# Minibinder designs against a Meloidogyne L-fucosyltransferase

The target is an L-fucosyltransferase from Meloidogyne.

Target sequence: MGILAEIKKVDINDFYQIFQSPNSPLLIGIHARHGIDLTMHQRNQRYGHTVATSEYYKNAMEFFTKKIKNNLIIFLVISDNMSWAKRNIGGIEGSNKRIFIKYLNSGYREIDMAILAKCNHLIISTGTFSWWSAYLLQTKKNNSKIIYFGDWPKKGSLLERIVEKRDYFMPSWIPMK

Starting binder: MRRRYDYDDDEDEEKMFRFQREVKKKFPGKLTKEVIDEMIKYVKKNASPYRANLLVYVLEPLK

Predicted starting complex, target first:
Amino acid sequence: MGILAEIKKVDINDFYQIFQSPNSPLLIGIHARHGIDLTMHQRNQRYGHTVATSEYYKNAMEFFTKKIKNNLIIFLVISDNMSWAKRNIGGIEGSNKRIFIKYLNSGYREIDMAILAKCNHLIISTGTFSWWSAYLLQTKKNNSKIIYFGDWPKKGSLLERIVEKRDYFMPSWIPMK
Amino acid sequence: MRRRYDYDDDEDEEKMFRFQREVKKKFPGKLTKEVIDEMIKYVKKNASPYRANLLVYVLEPLK
Repeated sequence: MGILAEIKKVDINDFYQIFQSPNSPLLIGIHARHGIDLTMHQRNQRYGHTVATSEYYKNAMEFFTKKIKNNLIIFLVISDNMSWAKRNIGGIEGSNKRIFIKYLNSGYREIDMAILAKCNHLIISTGTFSWWSAYLLQTKKNNSKIIYFGDWPKKGSLLERIVEKRDYFMPSWIPMK
Repeated sequence: MRRRYDYDDDEDEEKMFRFQREVKKKFPGKLTKEVIDEMIKYVKKNASPYRANLLVYVLEPLK
């Protein structure tokens, strides 16, 4: 109930139709880190951060829509750059009335992470906010699928040396590009 | 506004990666109510004030 109440506070316009479905909707959280600090700030680029691409999000979303045929699917998009997210994360709905994309701006990172941690599955970005969202979701819900951007950190970078990638991502998490 | 996102991911990343590793090491099993109670205590003691507030907010409703 808490996650639905938080979603209603942020974006309630289409949820009324979703509740009339005979099957519970499947909530797939998407965290999209694409802020100016990540994409343009020299320190982050030199340190070794990479940026998850629109193609990554498309491939990750298609992983779910191809495997899940019998549920309404709601992709819940949370981002520090919502303009980029709206332009680059979407377009897979087609004429399919069972796939919905909602862009949520709660204004508070605490609410954002709480929403992500209560989803059924996650498509995460780079960085620790994504990591905690996925860790807390998966250690509580054992059937959750976590998709992460596999081209992070940049090979040869300082960040690669301090992050033990094999240890950093959980064994059950799924890398995609 | 920008501060809420900037300090989350980019400040003290080595410290944050170490903290993530220590939490995984200390709490390797499933998040039962009892484990969450202990994790909240650990986070309050060992994380920055901002990280602690964030994680406790998310952990409490997961119990």

All structures and binding outcomes here come from computational prediction, and none has been measured experimentally.

## 1. Binder Tyr5 and Gln20

The first design swaps tyrosine 5 to lysine and glutamine 20 to asparagine. Tyr5, in the N-terminal loop, grazes target Asp80 and Asp112; Gln20, in helix 1, lies against target Thr128, Trp131 and Trp132.

It is predicted to bind worse, so the starting binder remains the template. Lys5 finds no stable partner. Asn20 hydrogen-bonds to target Trp132 and Tyr168 but leaves Thr128, and the binder shifts. The shorter amide may fit less well, though either swap could be responsible.

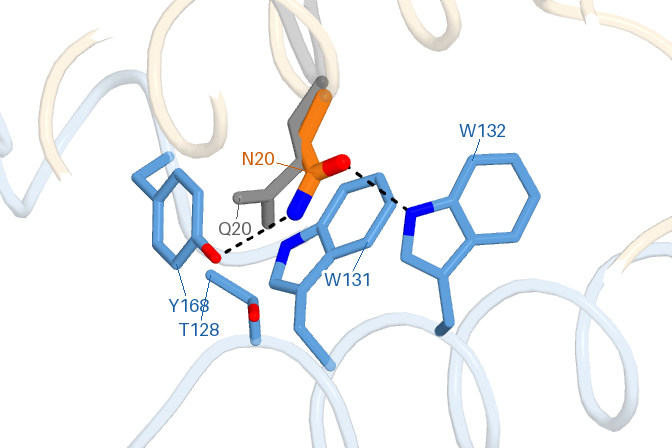
Glutamine 20 to asparagine, with the old side chain gray, the new one orange, and target Thr128, Trp131, Trp132 and Tyr168 blue. Throughout, dashed lines are the polar contacts of just the one model drawn; the text counts only contacts that most of the models share.

## 2. Binder Phe17 and Lys63

Phenylalanine 17 goes to methionine and lysine 63 to phenylalanine. Phe17, in helix 1, nestles among target Trp152, Leu159, Ile162, Val163 and Tyr168, while the terminal Lys63 brushes target Lys140.

Predicted binding is greatly reduced, and the binder cannot be placed reliably. Losing Phe17 is the likelier cause, since flexible methionine may fill that hydrophobic pocket less well than a rigid ring.

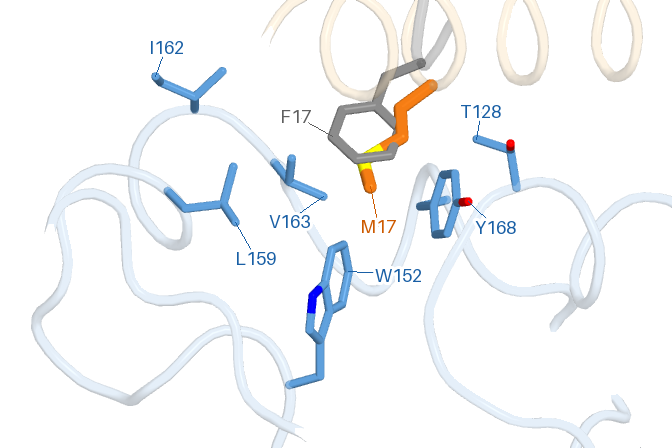
Phenylalanine 17 to methionine, amid target Trp152, Leu159, Ile162, Val163 and Tyr168.

## 3. Binder Met16 and Lys30

The swaps are methionine 16 to glutamine and lysine 30 to leucine. Met16, in helix 1, rests on target Thr128; Lys30, in the following loop, skims target Thr139 and Lys140.

This design comes out ahead in the prediction and becomes the template. Gln16 keeps the Thr128 contact and adds a hydrogen bond, while Leu30 settles against target Lys140. Pairing an amide with a hydroxyl could help, as could removing a positive charge beside a target lysine.

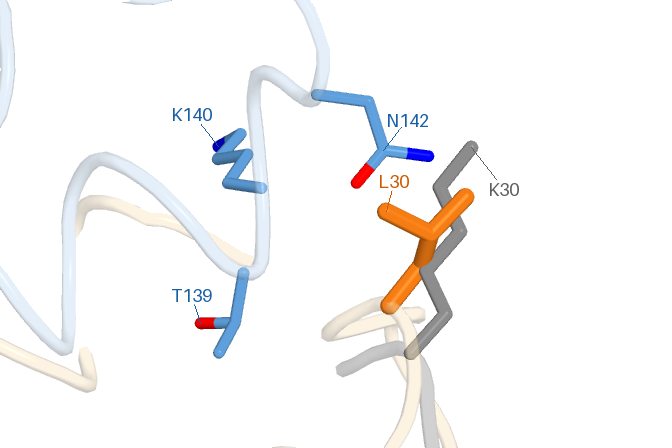
Lysine 30 to leucine, near target Thr139, Lys140 and Asn142.

## 4. Binder Arg2 and Gln20

Arginine 2 changes to serine and glutamine 20 to leucine. Arg2, in the N-terminal loop, has no lasting partner; Gln20 now touches target Trp131, Trp132 and Tyr168.

The design is predicted to bind worse and is dropped. It docks differently, with Ser2 still free and Leu20 retaining only Trp132. Together with the asparagine design, this suggests that the aromatic patch prefers glutamine's combination of reach and polarity.

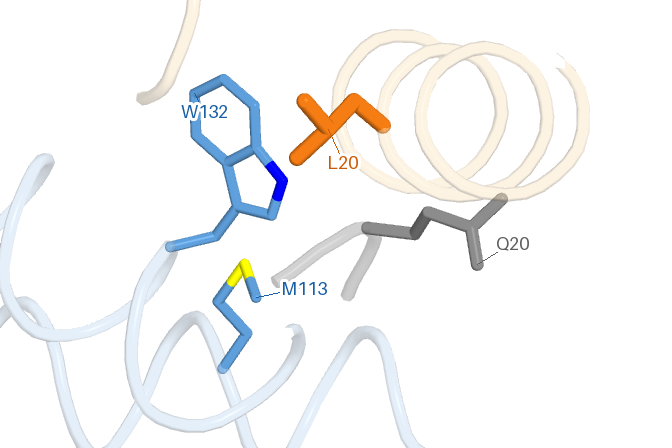
Glutamine 20 to leucine, with the old binder overlaid on the new pose beside target Met113 and Trp132.

## 5. Binder Tyr7 and Leu30

This design takes tyrosine 7 to histidine and leucine 30 to serine. Both sit in loops, Tyr7 against target Asp37 and Leu30 against target Lys140.

Predicted binding is essentially unchanged, and the template stays. His7 loses its contact and Ser30 only grazes target Thr139, so leucine's bulk seems dispensable.

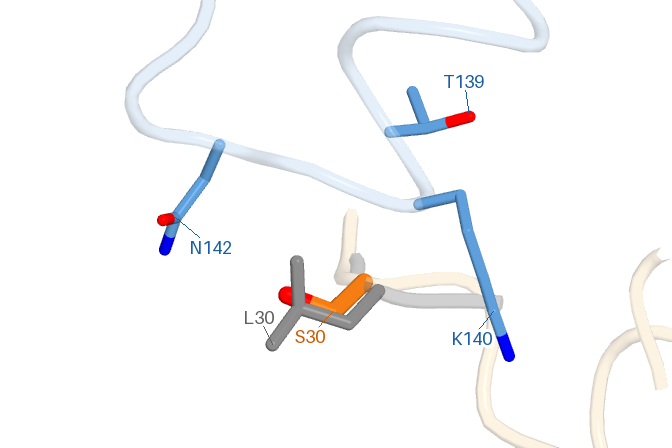
Leucine 30 to serine, near target Thr139, Lys140 and Asn142.

## 6. Binder Val23 and Tyr50

Valine 23 becomes isoleucine and tyrosine 50 becomes alanine. Val23, in helix 1, meets target Trp132 and Tyr135; Tyr50, in helix 3, hydrogen-bonds to target Arg109.

The prediction puts it about level with the template. Ile23 touches the same rings, apparently with room for its extra carbon. Ala50 gives up the hydrogen bond at no evident cost.

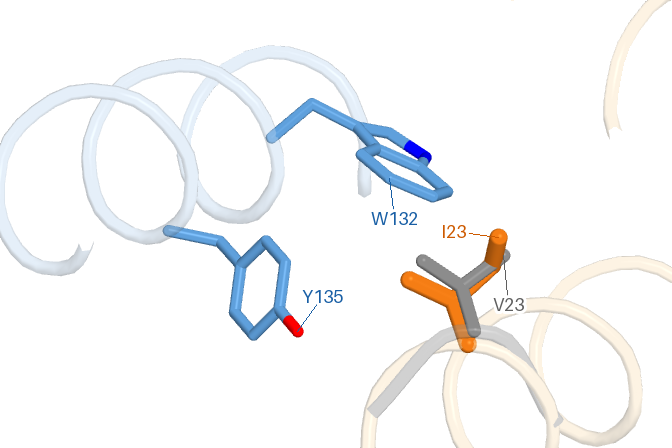
Valine 23 to isoleucine, against target Trp132 and Tyr135.

## 7. Binder Phe19 and Arg51

Here the swaps are phenylalanine 19 to glutamate and arginine 51 to serine. Phe19, in helix 1, leans on target Trp132, which Arg51 in helix 3 only just reaches.

The design falls far behind in the prediction, with no trustworthy placement. A carboxylate beside the hydrophobic indole is a plausible cause, although shortening residue 51 may contribute.

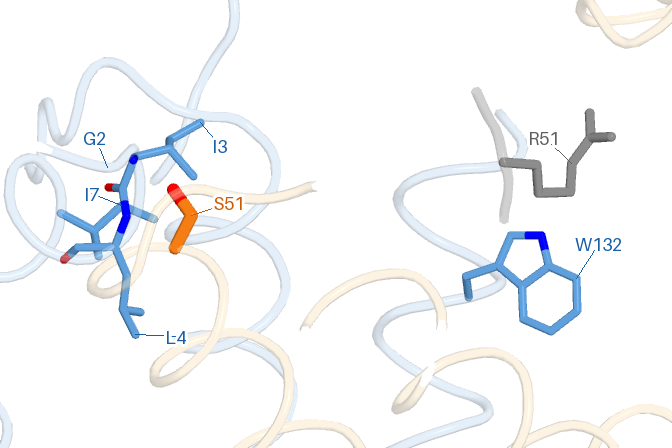
Arginine 51 to serine, overlaid on the template's pose near target Ile3, Leu4, Ile7 and Trp132.

## 8. Binder Asp6 and Leu30

Aspartate 6 is swapped to glutamate and leucine 30 to alanine. Of these loop residues, Asp6 brushes target Asp37 and Leu30 contacts target Lys140.

Predicted binding holds about steady. Neither new residue keeps a partner. With serine and alanine both tolerated at 30, the gain in design 3 probably reflects Gln16 or the removal of lysine more than leucine itself.

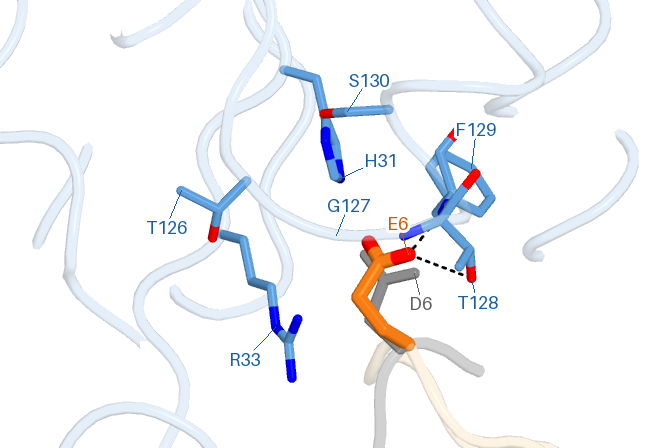
Aspartate 6 to glutamate, near target His31, Arg33, Thr128 and Phe129.

## 9. Binder Met1 and Pro61

This design swaps methionine 1 to glutamine and proline 61 to glutamine. The terminal Met1 skims target Asn105 and Gly107; Pro61, late in helix 3, grazes target Lys118.

It is predicted to bind better and takes over as the template. Gln1 just brushes target Tyr108, while Gln61 meets target Ala114 and hydrogen-bonds through its backbone to Lys118. The pose shifts, bringing binder Tyr7 onto target His31 and Phe129, and binder Asp8 to the backbone of target Thr128. Removing proline may regularize the end of the helix, though neither swap is tested alone.

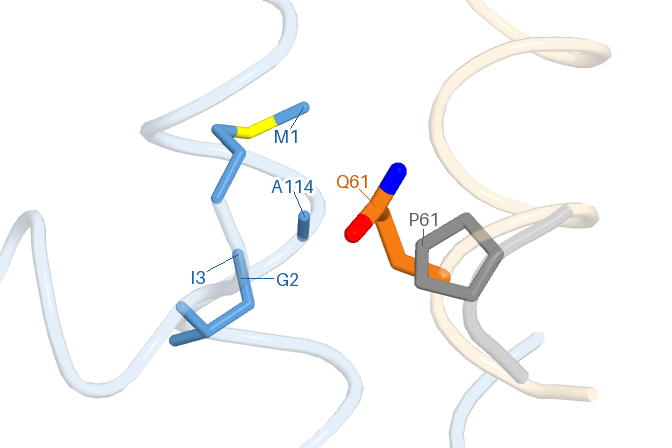
Proline 61 to glutamine, near target Met1, Gly2, Ile3 and Ala114.

## 10. Binder Gln1 and Tyr50

Glutamine 1 goes to leucine and tyrosine 50 to serine. In the new template they lightly touch target Tyr108 and Arg109, respectively.

Predicted binding is about the same, so the template stands. Leu1 rests on Tyr108 and Ser50 hydrogen-bonds to Arg109, but binder Asp8 loses target Thr128. These changes may offset each other.

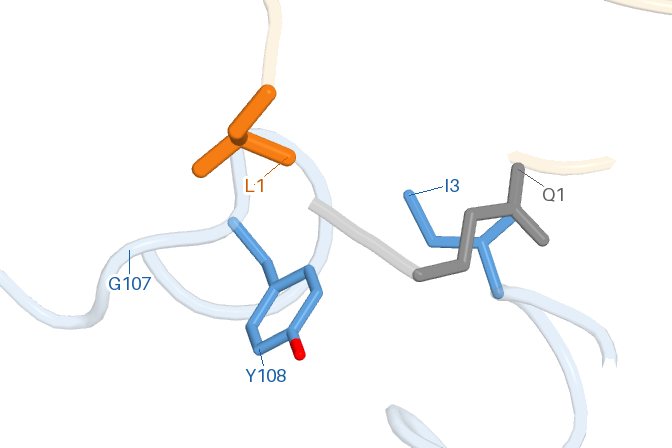
Glutamine 1 to leucine, with the old binder overlaid on the new pose near target Ile3, Gly107 and Tyr108.

## 11. Binder Tyr50 and Arg51

In helix 3, tyrosine 50 changes to serine and arginine 51 to leucine. Tyr50 grazes target Arg109, and Arg51 skims target Thr128 and Trp132.

The design roughly ties with the template in the prediction. Ser50 bonds to Arg109 and Leu51 lies against Trp132, while binder Tyr7 loses target His31 and Phe129. Position 51 appears not to need its charge.

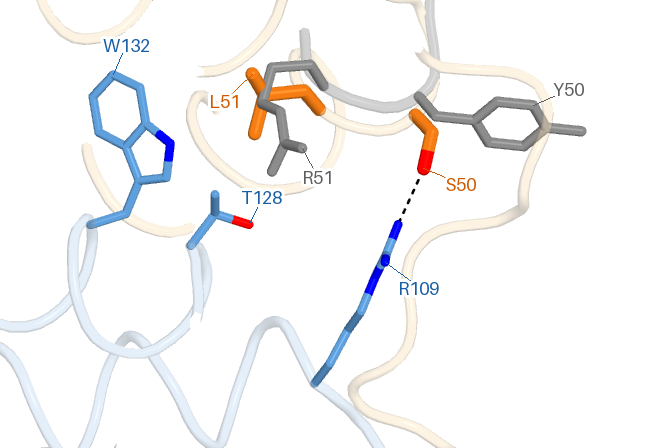
Tyrosine 50 to serine and arginine 51 to leucine, beside target Arg109, Thr128 and Trp132.

## 12. Binder Gln1 and Glu34

The swaps are glutamine 1 to leucine and glutamate 34 to lysine. Gln1 brushes target Tyr108; Glu34, in helix 2, has no regular target partner.

Predicted binding is effectively unchanged. Neither new residue engages the target, which may explain why even a charge reversal passes unnoticed.

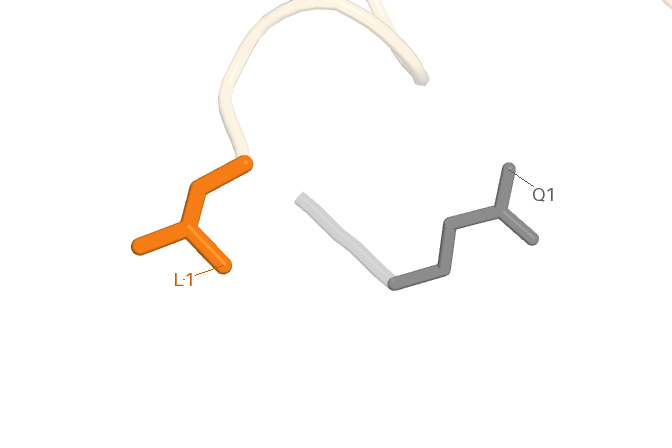
Glutamine 1 to leucine, with the old binder overlaid on the new pose and no target residue near enough to draw.

## 13. Binder Glu34 and Tyr50

This design combines glutamate 34 to lysine with tyrosine 50 to serine. Glu34 is free of the target, and Tyr50 just reaches target Arg109.

It comes out about even in the prediction. Lys34 stays free and Ser50 again bonds to Arg109. That bond has yet to bring a gain, perhaps because water competes for it.

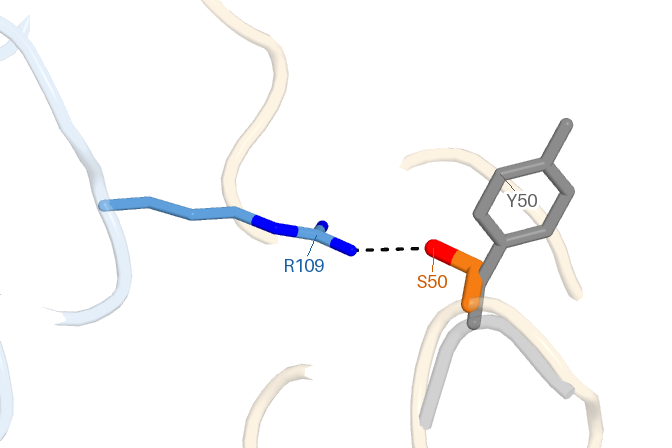
Tyrosine 50 to serine, beside target Arg109.

## 14. Binder Arg21 and Tyr57

Arginine 21 becomes histidine and tyrosine 57 becomes tryptophan. Arg21, in helix 1, forms a salt bridge with target Asp167; Tyr57, in helix 3, covers target Glu110 and Ile111.

The design is predicted to bind about as well as the template. His21 hydrogen-bonds to Asp167, and Trp57 covers the same residues as tyrosine. Each plausibly preserves enough of the old chemistry.

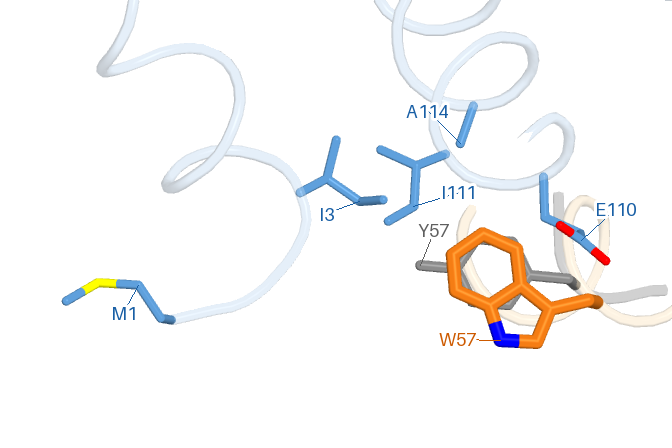
Tyrosine 57 to tryptophan, near target Glu110, Ile111 and Ala114.

## 15. Binder Arg3 and Phe19

Arginine 3 is swapped to glutamine and phenylalanine 19 to methionine. Arg3, in the N-terminal loop, sits near the like-charged target Arg109; Phe19 contacts target Trp132.

Predicted binding shows no clear change. Gln3 hydrogen-bonds to target Asn105, while Met19 loses steady contact with the target. The ring at 19 seems optional, unless relief of the charge repulsion masks its loss.

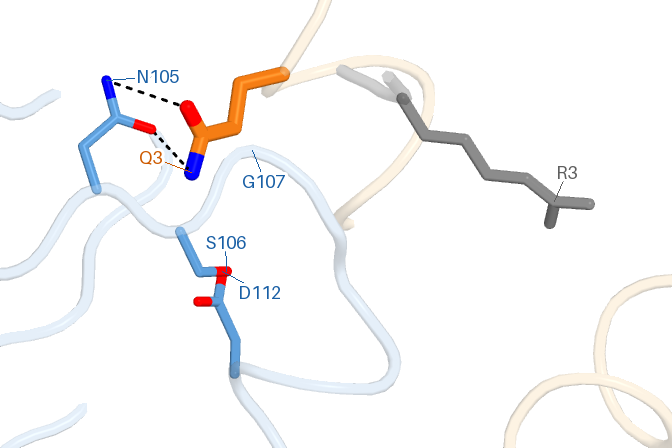
Arginine 3 to glutamine, with the old binder overlaid on the new pose near target Asn105, Ser106, Gly107 and Asp112.

## 16. Binder Lys24 and Leu54

Lysine 24 goes to arginine and leucine 54 to glutamate. Lys24, in helix 1, runs along target Trp131, Tyr135 and Met170 and bonds to the Asp167 backbone. Leu54, in helix 3, touches target Arg109, Glu110 and Met113.

The prediction finds little difference from the template. Arg24 forms a salt bridge with Asp167 but leaves Trp131; Glu54 keeps leucine's contacts and pairs with Arg109. The cost of shedding water may cancel the benefit of these charge pairs.

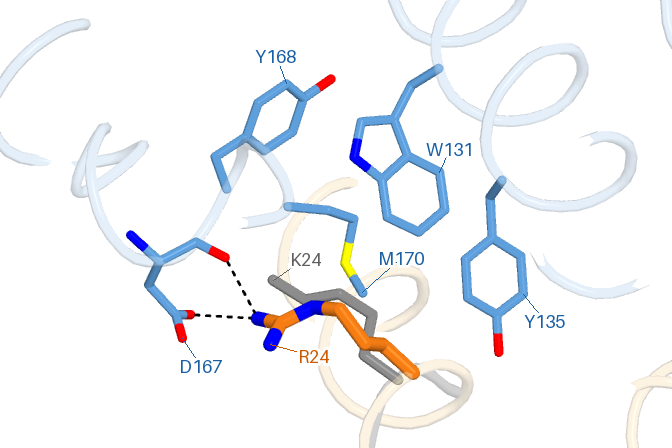
Lysine 24 to arginine, among target Trp131, Tyr135, Asp167 and Met170.

## 17. Binder Phe19 and Val58

This design takes phenylalanine 19 to leucine and valine 58 to lysine. Phe19 rests on target Trp132; Val58, in helix 3, fits against target Met113, Ala114 and Leu136.

It is predicted to bind far worse. Leu19 keeps the Trp132 contact, and Lys58 keeps valine's neighbors while adding target Ala117. Since methionine is tolerated at 19, the likelier culprit is lysine's charge in a nonpolar patch.

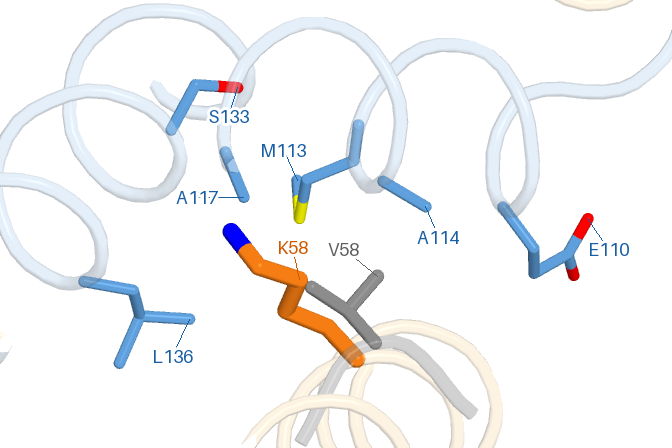
Valine 58 to lysine, among target Met113, Ala114, Ala117 and Leu136.

## 18. Binder Pro28 and Leu55

Proline 28 and leucine 55 both change to phenylalanine. Pro28, in the loop after helix 1, has no stable target contact; Leu55, in helix 3, touches target Trp132.

The design comes out behind in the prediction. Phe28 stays free, Phe55 adds target Met113, and binder Tyr7 and Asp8 lose contacts. Crowding at 55 or a loosened loop at 28 could be responsible; the contacts do not settle it.

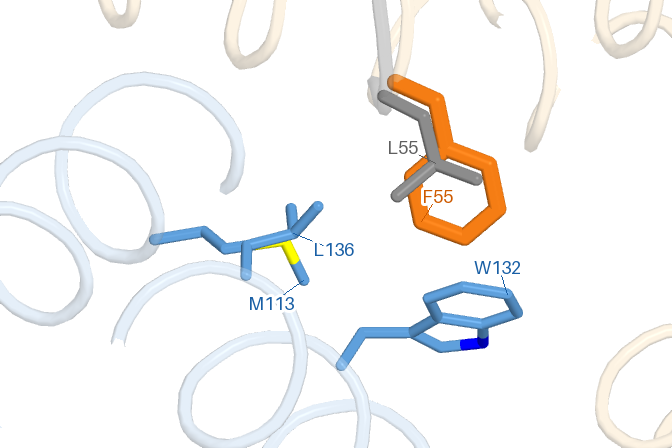
Leucine 55 to phenylalanine, beside target Met113, Trp132 and Leu136.

## What this target wants from a binder

Design 9 is the best overall, carrying Gln1, Gln16, Leu30 and Gln61. It is predicted to bind better than the starting binder, with a confidently modelled interface.

Final binder: QRRRYDYDDDEDEEKQFRFQREVKKKFPGLLTKEVIDEMIKYVKKNASPYRANLLVYVLEQLK

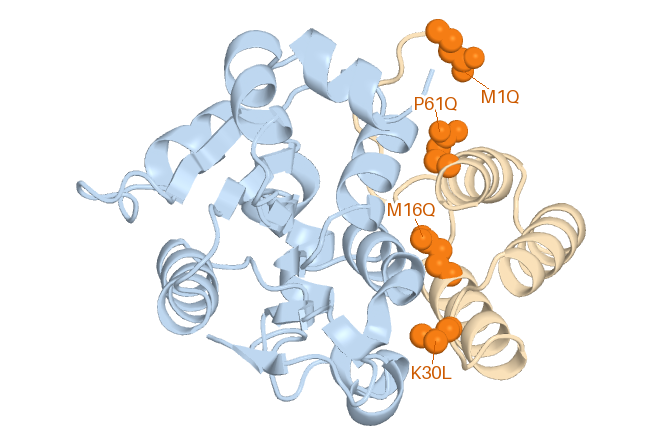
The final complex, with the target pale blue, the binder pale orange and side chains that differ from the start as orange spheres.

The predictions favor an interface carried by helices 1 and 3, though paired swaps make each assignment an inference. On helix 1, they favor phenylalanine at 17 for the pocket around target Leu159, Ile162, Val163 and Tyr168, and glutamines at 16 and 20 for target Thr128 and the Trp131–Trp132 patch. Nonpolar residues suit 19 and 23, with hydrogen-bond donors at 21 and 24 facing target Asp167.

On helix 3, they favor leucine at 55, an aromatic at 57, a compact hydrophobe at 58 against target Met113, Ala114 and Leu136, and glutamine over proline at 61. Positions 1, 34 and 50 are permissive, as is 30 among the uncharged residues tried, and added polar bonds at 50 or 54 bring no predicted gain.

The predictions argue most strongly against losing the ring at 17 or placing charge at 19 or 58. They also discourage asparagine or leucine at 20 and, less certainly, phenylalanine at 28 or 55.